# Substitutions in a minibinder against a Kickxellaceae Ssb-like protein

The target was the single-stranded DNA binding protein Ssb-like OB fold domain-containing protein from Kickxellaceae.

Target sequence: MAVPLRPGQQLTSISKLRPSMRGFDCEVIVLETALPTTTREGQTIHTFLVADRSGSILMNIWGNDGSYIRNGDIIRIEGAEAKLFKGFLQLTTAKFGKFKRVGEATVLFKEQPNVSEMIWVTEEESRSMMHSDDGTGSMAHGFSH

Starting binder sequence: PSGLSPAQLRRFRRLFRLHRLIFRIMYDDPFLDATEEFERFLERLPGDISVREFQIRLRRFLERQIAARR

The predicted pose of the binder on its target:
């Protein structure tokens, strides 16, 4: 049984995520867990491939809380953030955001598209691409050229 | 053929794509591919390899691919 949503709570689909979105809620299933990495400041980053019915994305969880997440867990993030790091869209908790395990492996999901693999361009870059006559200016454009 | 089961192959290929994406980010190399090299790497793995040992070897494999692209 999944944990019920709060009255009026809305979940944002992975496919609707755009750079700089903050303070939204989402619910994802953990498909795979990478080996943790350590920052130069000594902090541990736990990175996961997560999905919902609309697609998948990389999710980063900082610190020890990430060590308890397992494949198949269904995670609800309250106060999430979608941000670009080096041009790759990633999901994380905002500074005061929280996440909790609300169930396991009982929902439909799509592994594709992985929005972290998409090319993300600014409005200015998009205009430049249109002037170059490359024919595409979509923010969710893949590497199909 | 390798000693890996179809389920291991599906999972290891997913782990490869995940770690490759992390490496593309970490090393600022958005065009890192290494797919053919990875398929050969898979062929040489023992069938009883654990997921943890695979991930350790996978990280070393990707480090070598990054180094080769300097």
């Amino acid at each position: 049984m999944a944990v019920p949503l709060r009255p009026g709570q809305q979940l944002t689909s992975i496919s609707k995520l755009r750079p700089s979105m903050r303070g939204f809620d989402c619910e994802v299933i953990v498909l795979e867990t990478a080996l943790p990495t350590t920052t130069r400041e000594g902090q541990t980053i736990h990175t996961f491939l997560v999905a919902d019915r609309s697609g998948s994305i990389l999710m980063n969880i900082w610190g020890n809380d990430g060590s308890y997440i397992r494949n198949g867990d269904i995670i609800r993030i309250e106060g999430a953030e979608a941000k670009l790091f080096k041009g790759f869209l990633q999901l994380t908790t905002a500074k005061f955001g929280k996440f909790k395990r609300v169930g396991e492996a009982t929902v439909l999901f799509k592994e594709q598209p992985n929005v972290s693999e998409m090319i993300w361009v600014t409005e200015e870059e998009s205009r430049s691409m249109m002037h170059s006559d490359d024919g595409t200016g979509s923010m969710a454009h893949g590497f199909s050229h | 053929p390798s000693g890996l089961s179809p389920a291991q192959l599906r999972r290891f290929r997913r782990l490869f794509r995940l770690h490759r994406l992390i490496f593309r980010i970490m090393y600022d190399d958005p065009f890192l591919d290494a797919t053919e090299e990875f398929e050969r790497f898979l062929e040489r793995l023992p069938g009883d390899i654990s997921v943890r040992e695979f991930q350790i070897r996978l990280r070393r494999f990707l480090e070598r691919q990054i180094a080769a692209r300097r």

All structures and binding effects described here were computed, not measured.

## Round 1: Arg11→His and Gln55→Tyr

Together, Arg11→His in binder helix 1 and Gln55→Tyr in helix 3 were predicted to destabilize the complex greatly. Arg11 had formed a salt bridge with target Glu32, and Gln55 a hydrogen bond to the backbone of target Thr33. The variant could not be placed reliably, so the starting design remained the current lead.

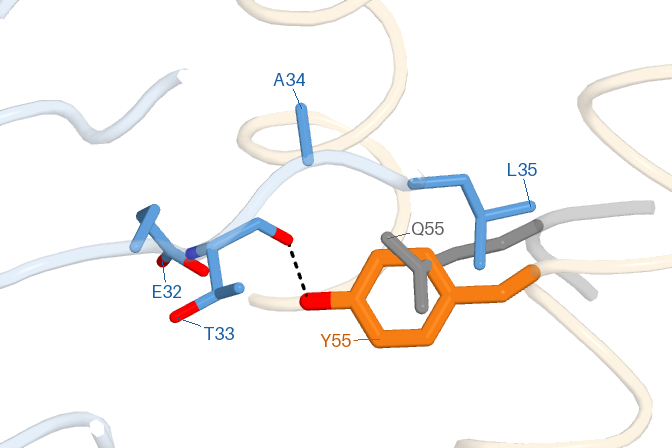
Gln55→Tyr near target Glu32 to Leu35, with the old side chain gray, the new one orange and target residues blue. In every panel, a dashed line is a polar contact in that particular model; some don't hold up in repeat predictions, and the text doesn't count them.

## Round 2: Leu18→Met and Phe31→Tyr

Leu18→Met in helix 1, with Phe31→Tyr in a binder loop, was predicted to stabilize the complex. Leucine had touched target Glu32 and Ala34; methionine also reached Thr33, Thr47, Phe48, Leu49 and Leu58. Its longer, flexible chain plausibly fitted this partly hydrophobic patch better, though it was never tested alone. Binder position 31 made no lasting contact.

Binder Arg59 gained a hydrogen bond to the target Leu35 backbone, while binder His19 and Ile25 lost hydrogen bonds. Both substitutions were carried forward.

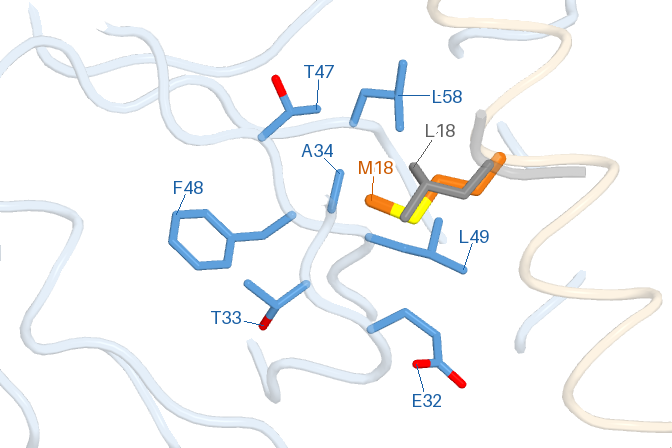
Leu18→Met among target Glu32, Ala34, Thr47, Leu49 and Leu58.

## Round 3: Leu15→Met

Leu15→Met in helix 1 was predicted to destabilize the complex and was dropped. Both side chains rested against target Glu32, so the contacts did not explain the difference.

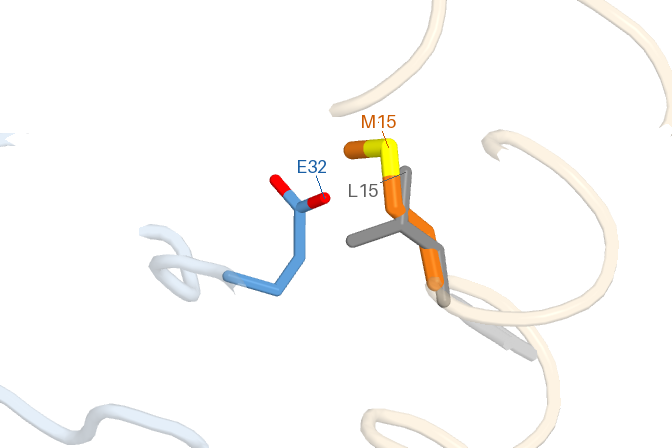
Leu15→Met beside target Glu32.

## Round 4: Gln55→Phe

A large destabilization was predicted for Gln55→Phe. Glutamine had hydrogen-bonded to the target Thr33 backbone and leaned on Leu35, whereas phenylalanine only grazed Thr33. Binder Arg59 also lost its bond to Leu35. A bulky ring without a hydrogen-bond donor probably suited this exposed backbone poorly. The current lead stood.

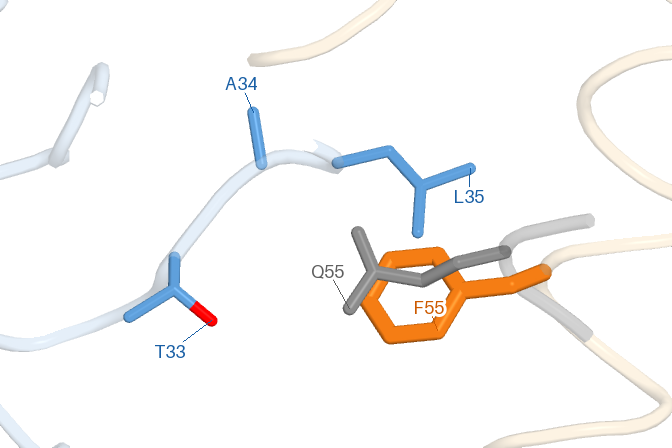
Gln55→Phe near target Thr33, Ala34 and Leu35.

## Round 5: Arg14→Lys and Arg24→Lys

The helix 1 pair Arg14→Lys and Arg24→Lys was predicted to destabilize the complex and was discarded. Arg14 had formed salt bridges with target Glu32 and Glu111, but lysine kept only the latter. Position 24 still touched target Phe88. Arginine's broad guanidinium group may span neighbouring carboxylates in a way that lysine's amine cannot.

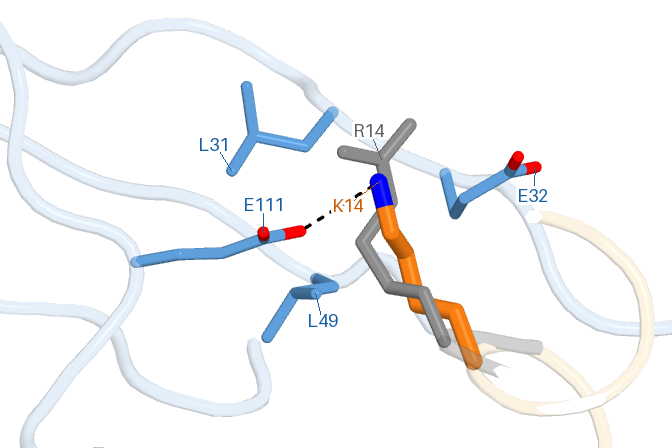
Arg14→Lys with target Leu31, Glu32, Leu49 and Glu111.

## Round 6: Arg24→Phe and Arg59→Ser

Combining Arg24→Phe with Arg59→Ser in helix 3 was predicted to destabilize the complex severely, and neither was kept. Arg24 had lain against target Phe88, while Arg59 had hydrogen-bonded to the backbone of target Leu35 and Pro36. Serine was probably too short to do likewise, but no dependable bound structure emerged to show this.

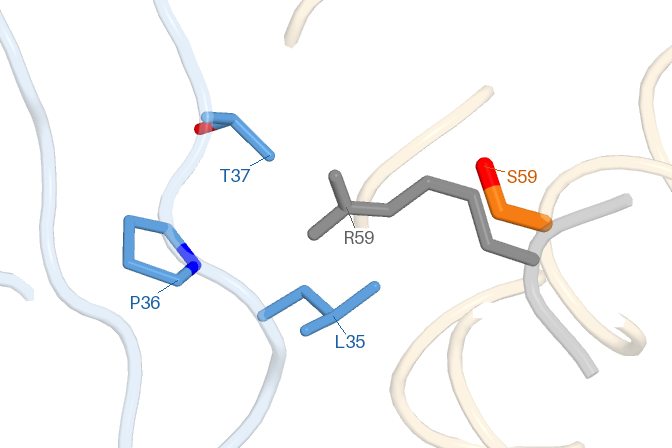
Arg59→Ser near target Leu35, Pro36 and Thr37.

## Round 7: Arg11→Ala

On its own, Arg11→Ala was predicted to destabilize the complex strongly and was rejected. The salt bridge to target Glu32 vanished, and alanine scarcely reached that residue. Although the backbone of binder Ile25 regained a hydrogen bond to target Lys86, the long, positive side chain apparently mattered more.

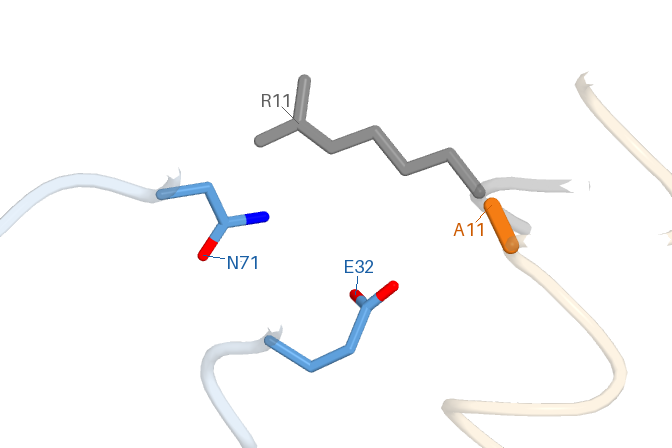
Arg11→Ala near target Glu32 and Asn71.

## Round 8: Arg11→Asn and Ile25→Asn

Arg11→Asn and Ile25→Asn, both in helix 1, brought a large predicted destabilization and were set aside. The binder's placement became uncertain. Short, neutral and polar, asparagine probably replaced neither Arg11's charge beside target Glu32 nor Ile25's hydrophobic contact with target Phe85 and Phe88.

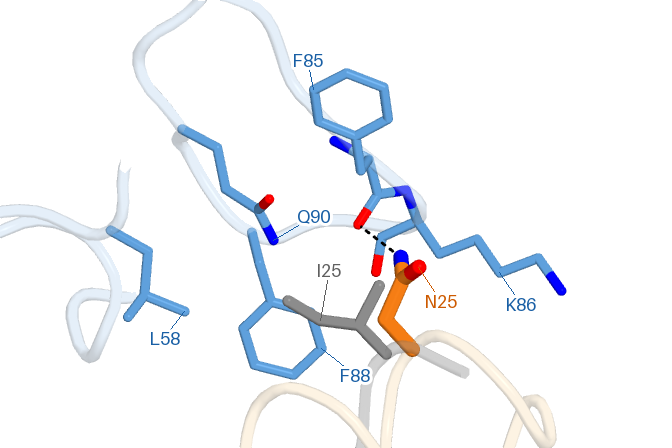
Ile25→Asn near target Phe85, Lys86, Phe88 and Gln90.

## Round 9: Arg14→Ser and Arg59→Met

With Arg14→Ser and Arg59→Met, the complex was predicted to be much less stable. Serine offered a hydrogen bond to target Glu111 in place of arginine's salt bridges and its contact with target Leu49. Methionine, whose side chain cannot donate hydrogen bonds, merely brushed target Leu35 and Thr37. Either loss could have contributed, and the current lead was retained.

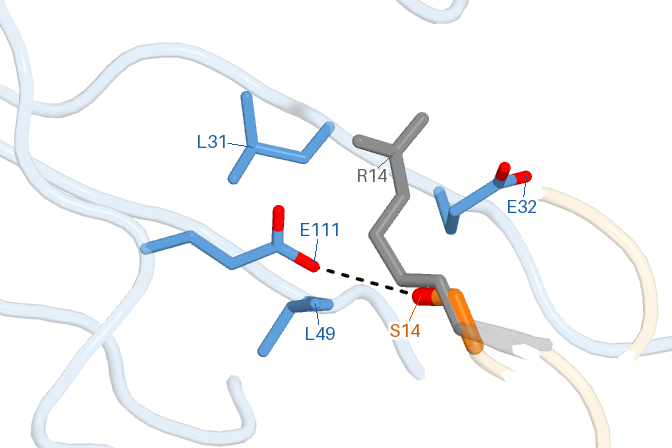
Arg14→Ser with target Glu32, Leu49 and Glu111.

## Round 10: Ile22→His and Ile56→Leu

Ile22→His in helix 1 and Ile56→Leu in helix 3 were predicted to destabilize the complex sharply and went no further. Ile22 had sat against target Thr47, whereas histidine only skimmed Thr37. Leu56 made fuller contact with target Leu35, so the polar ring at position 22 seemed the likelier cause.

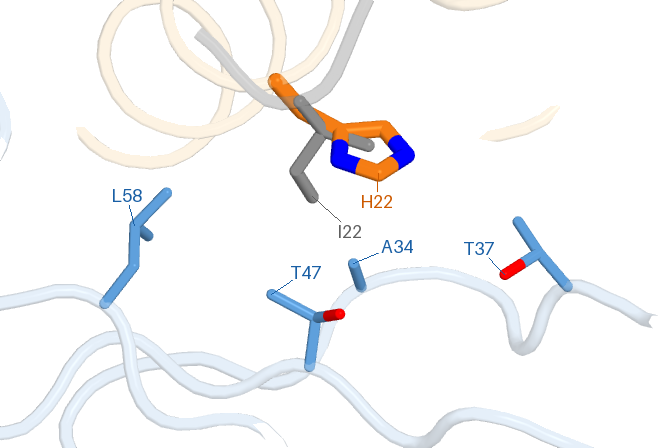
Ile22→His near target Ala34, Thr37, Thr47 and Leu58.

## Round 11: Arg11→Asn and Arg14→Glu

Severe destabilization was predicted for Arg11→Asn with Arg14→Glu, leaving the current lead unchanged. No trustworthy binding arrangement was found. The pair removed both arginines facing target Glu32 and introduced a negative charge that target Glu32 and Glu111 would be expected to repel.

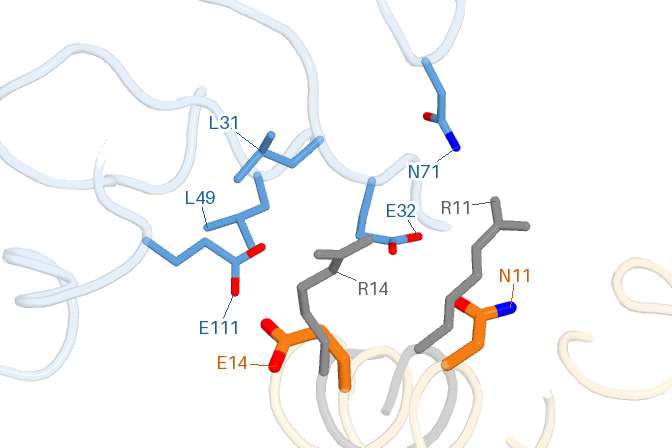
Arg11→Asn and Arg14→Glu near target Glu32, Leu49, Asn71 and Glu111.

## Round 12: Leu21→Gln and Ala67→Arg

Leu21→Gln in helix 1 and Ala67→Arg in helix 3 were predicted to stabilize the complex, and both entered the current lead. Glutamine preserved leucine's contacts with target Leu58, Phe88 and Glu117 while adding a hydrogen bond to the Ser116 backbone. Elsewhere, binder Ile25 reached target Gln90, and binder Arg14 lost packing against Glu111 but kept the salt bridge.

Position 67 had no persistent target contact. The new hydrogen bond was therefore a plausible explanation, though the substitutions were not tested separately.

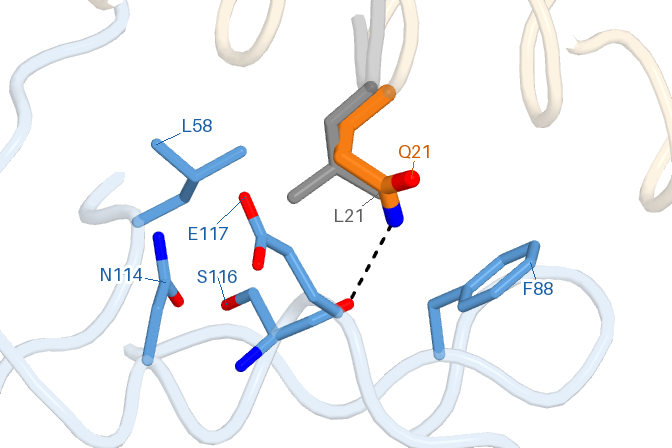
Leu21→Gln among target Leu58, Phe88, Ser116 and Glu117.

## Round 13: Arg14→Lys and Leu15→Arg

Arg14→Lys plus Leu15→Arg was predicted to destabilize the complex greatly and was not adopted. Both original residues had touched target Glu32, but the variant's contacts could not be assigned. An arginine next door apparently could not stand in for Arg14.

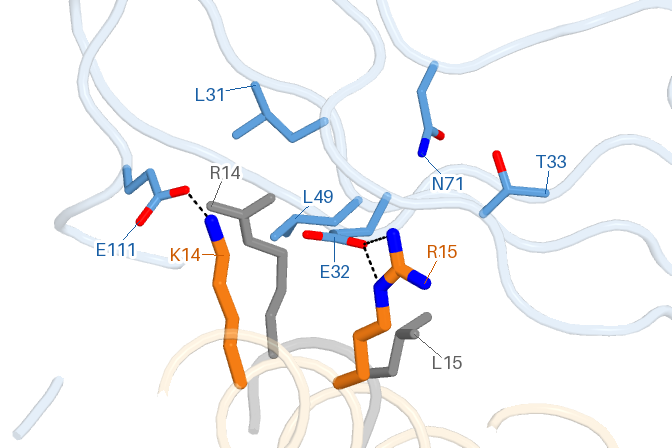
Arg14→Lys and Leu15→Arg near target Glu32, Thr33, Leu49 and Glu111.

## Round 14: Arg11→Leu and Arg14→Lys

The prediction for Arg11→Leu with Arg14→Lys was strong destabilization, so both were dropped. The bound geometry was unresolved. Leucine cannot form a salt bridge, and Lys14 had missed target Glu32 in round 5, so that glutamate probably lacked a charged partner.

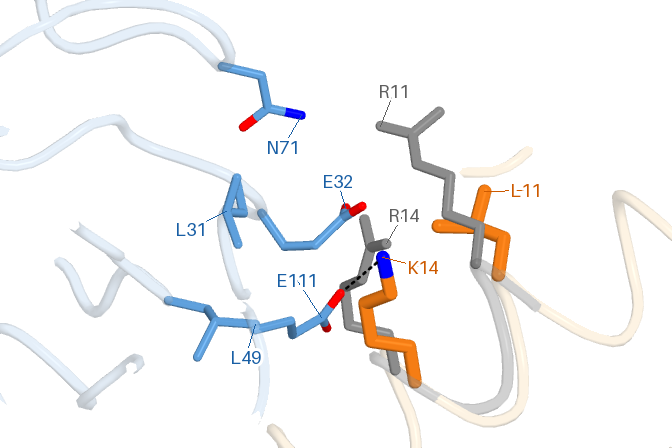
Arg11→Leu and Arg14→Lys near target Glu32, Leu49, Asn71 and Glu111.

## Round 15: Gln55→Ile

Gln55→Ile was predicted to destabilize the complex heavily and was rejected. Isoleucine still touched target Leu35 but could not hydrogen-bond to Thr33, and binder Arg59 lost its bond to target Pro36. As with phenylalanine, a nonpolar side chain seemed a poor replacement for the amide.

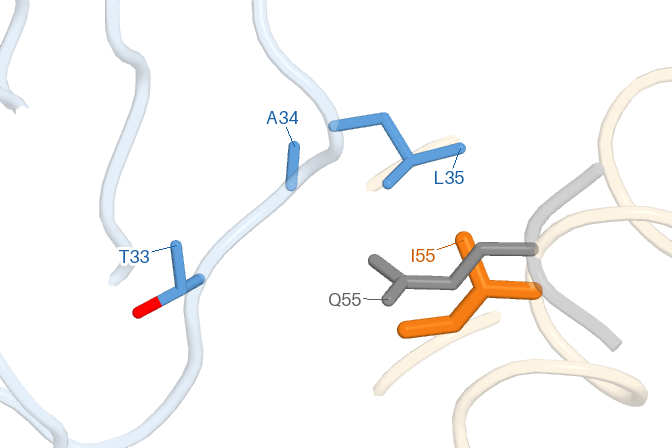
Gln55→Ile beside target Thr33, Ala34 and Leu35.

## Round 16: Asp28→Gly and Tyr31→Asp

The binder loop substitutions Asp28→Gly and Tyr31→Asp were predicted to destabilize the complex. Glycine gave up Asp28's salt bridge with target Lys86, and Asp31 lost tyrosine's faint contact with target Ile119. The missing charge pair or a floppier loop might have been responsible. Neither was kept.

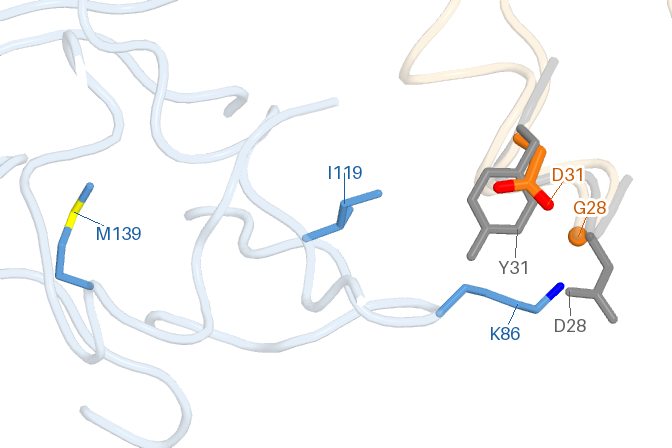
Asp28→Gly and Tyr31→Asp with target Lys86, Ile119 and Met139.

## Round 17: His19→Tyr

His19→Tyr in helix 1 was predicted to stabilize the complex and joined the current lead. Histidine had by then recovered its hydrogen bond to the target Leu35 backbone, and tyrosine kept both that bond and the contact with target Ala34. Binder Arg14 regained packing against target Glu111, while binder Arg59 lost its hydrogen bonds to the target backbone. These mixed changes did not clearly explain the gain.

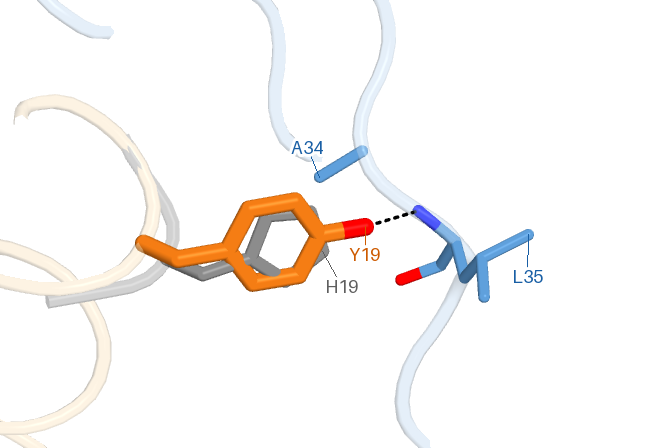
His19→Tyr beside target Ala34 and Leu35.

## Round 18: Gln21→Pro and Arg59→Glu

Gln21→Pro with Arg59→Glu was predicted to destabilize the complex greatly and was discarded. Proline retained contact with target Leu58 but lost Phe88, Glu117 and the Ser116 hydrogen bond, while Glu59 still touched target Leu35. Binder Arg17 also lost its salt bridge to target Glu111, perhaps because proline distorted helix 1.

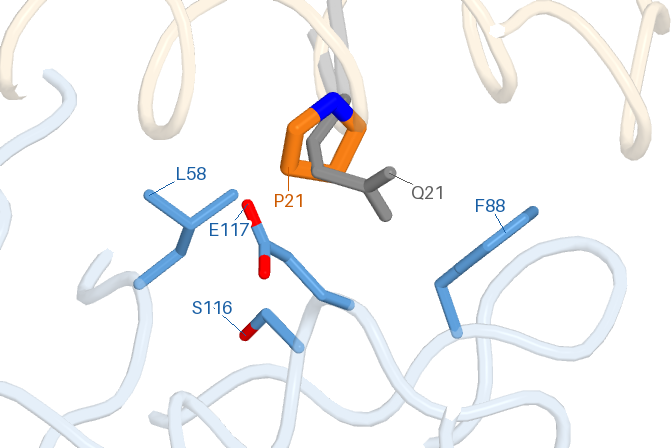
Gln21→Pro near target Leu58, Phe88, Ser116 and Glu117.

## The resulting design

The best design came from round 17 and carried Leu18→Met, His19→Tyr, Leu21→Gln, Phe31→Tyr and Ala67→Arg. Its interface was modelled confidently, and its complex was predicted to be far more stable than the starting one.

Final binder sequence: PSGLSPAQLRRFRRLFRMYRQIFRIMYDDPYLDATEEFERFLERLPGDISVREFQIRLRRFLERQIRARR

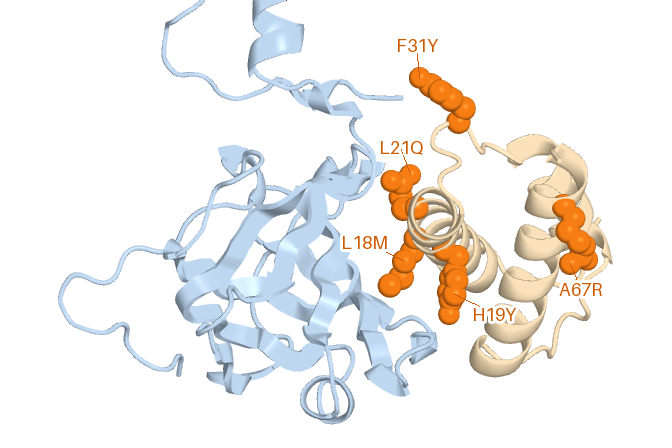
The whole final complex, with the target pale blue, the binder pale orange and substituted side chains as orange spheres.

## What this target wants from a binder

The predictions favored a helix presenting arginines to target Glu32 and Glu111. Binder Arg11 had the most direct support, and every variant replacing Arg14 also fared worse, even with lysine, although always alongside another substitution.

Further along that helix, the favored design placed flexible, hydrophobic Met18 against the patch around target Leu49 and Leu58, Ile22 against target Thr47, and Ile25 against target Phe85 and Phe88. Binder loop residue Asp28 lay beside target Lys86.

Near exposed target backbone, the predictions favored side chains able both to pack and to hydrogen-bond: Tyr19, Gln21 (introduced together with Arg67) and Gln55, although Gln55's bond was absent from the final model.

The predictions argued against removing the arginines facing target Glu32 or placing hydrophobic residues at binder position 55. Less directly, paired substitutions warned against polar residues at binder positions 22 and 25, proline at 21, and replacing Asp28 or Arg59.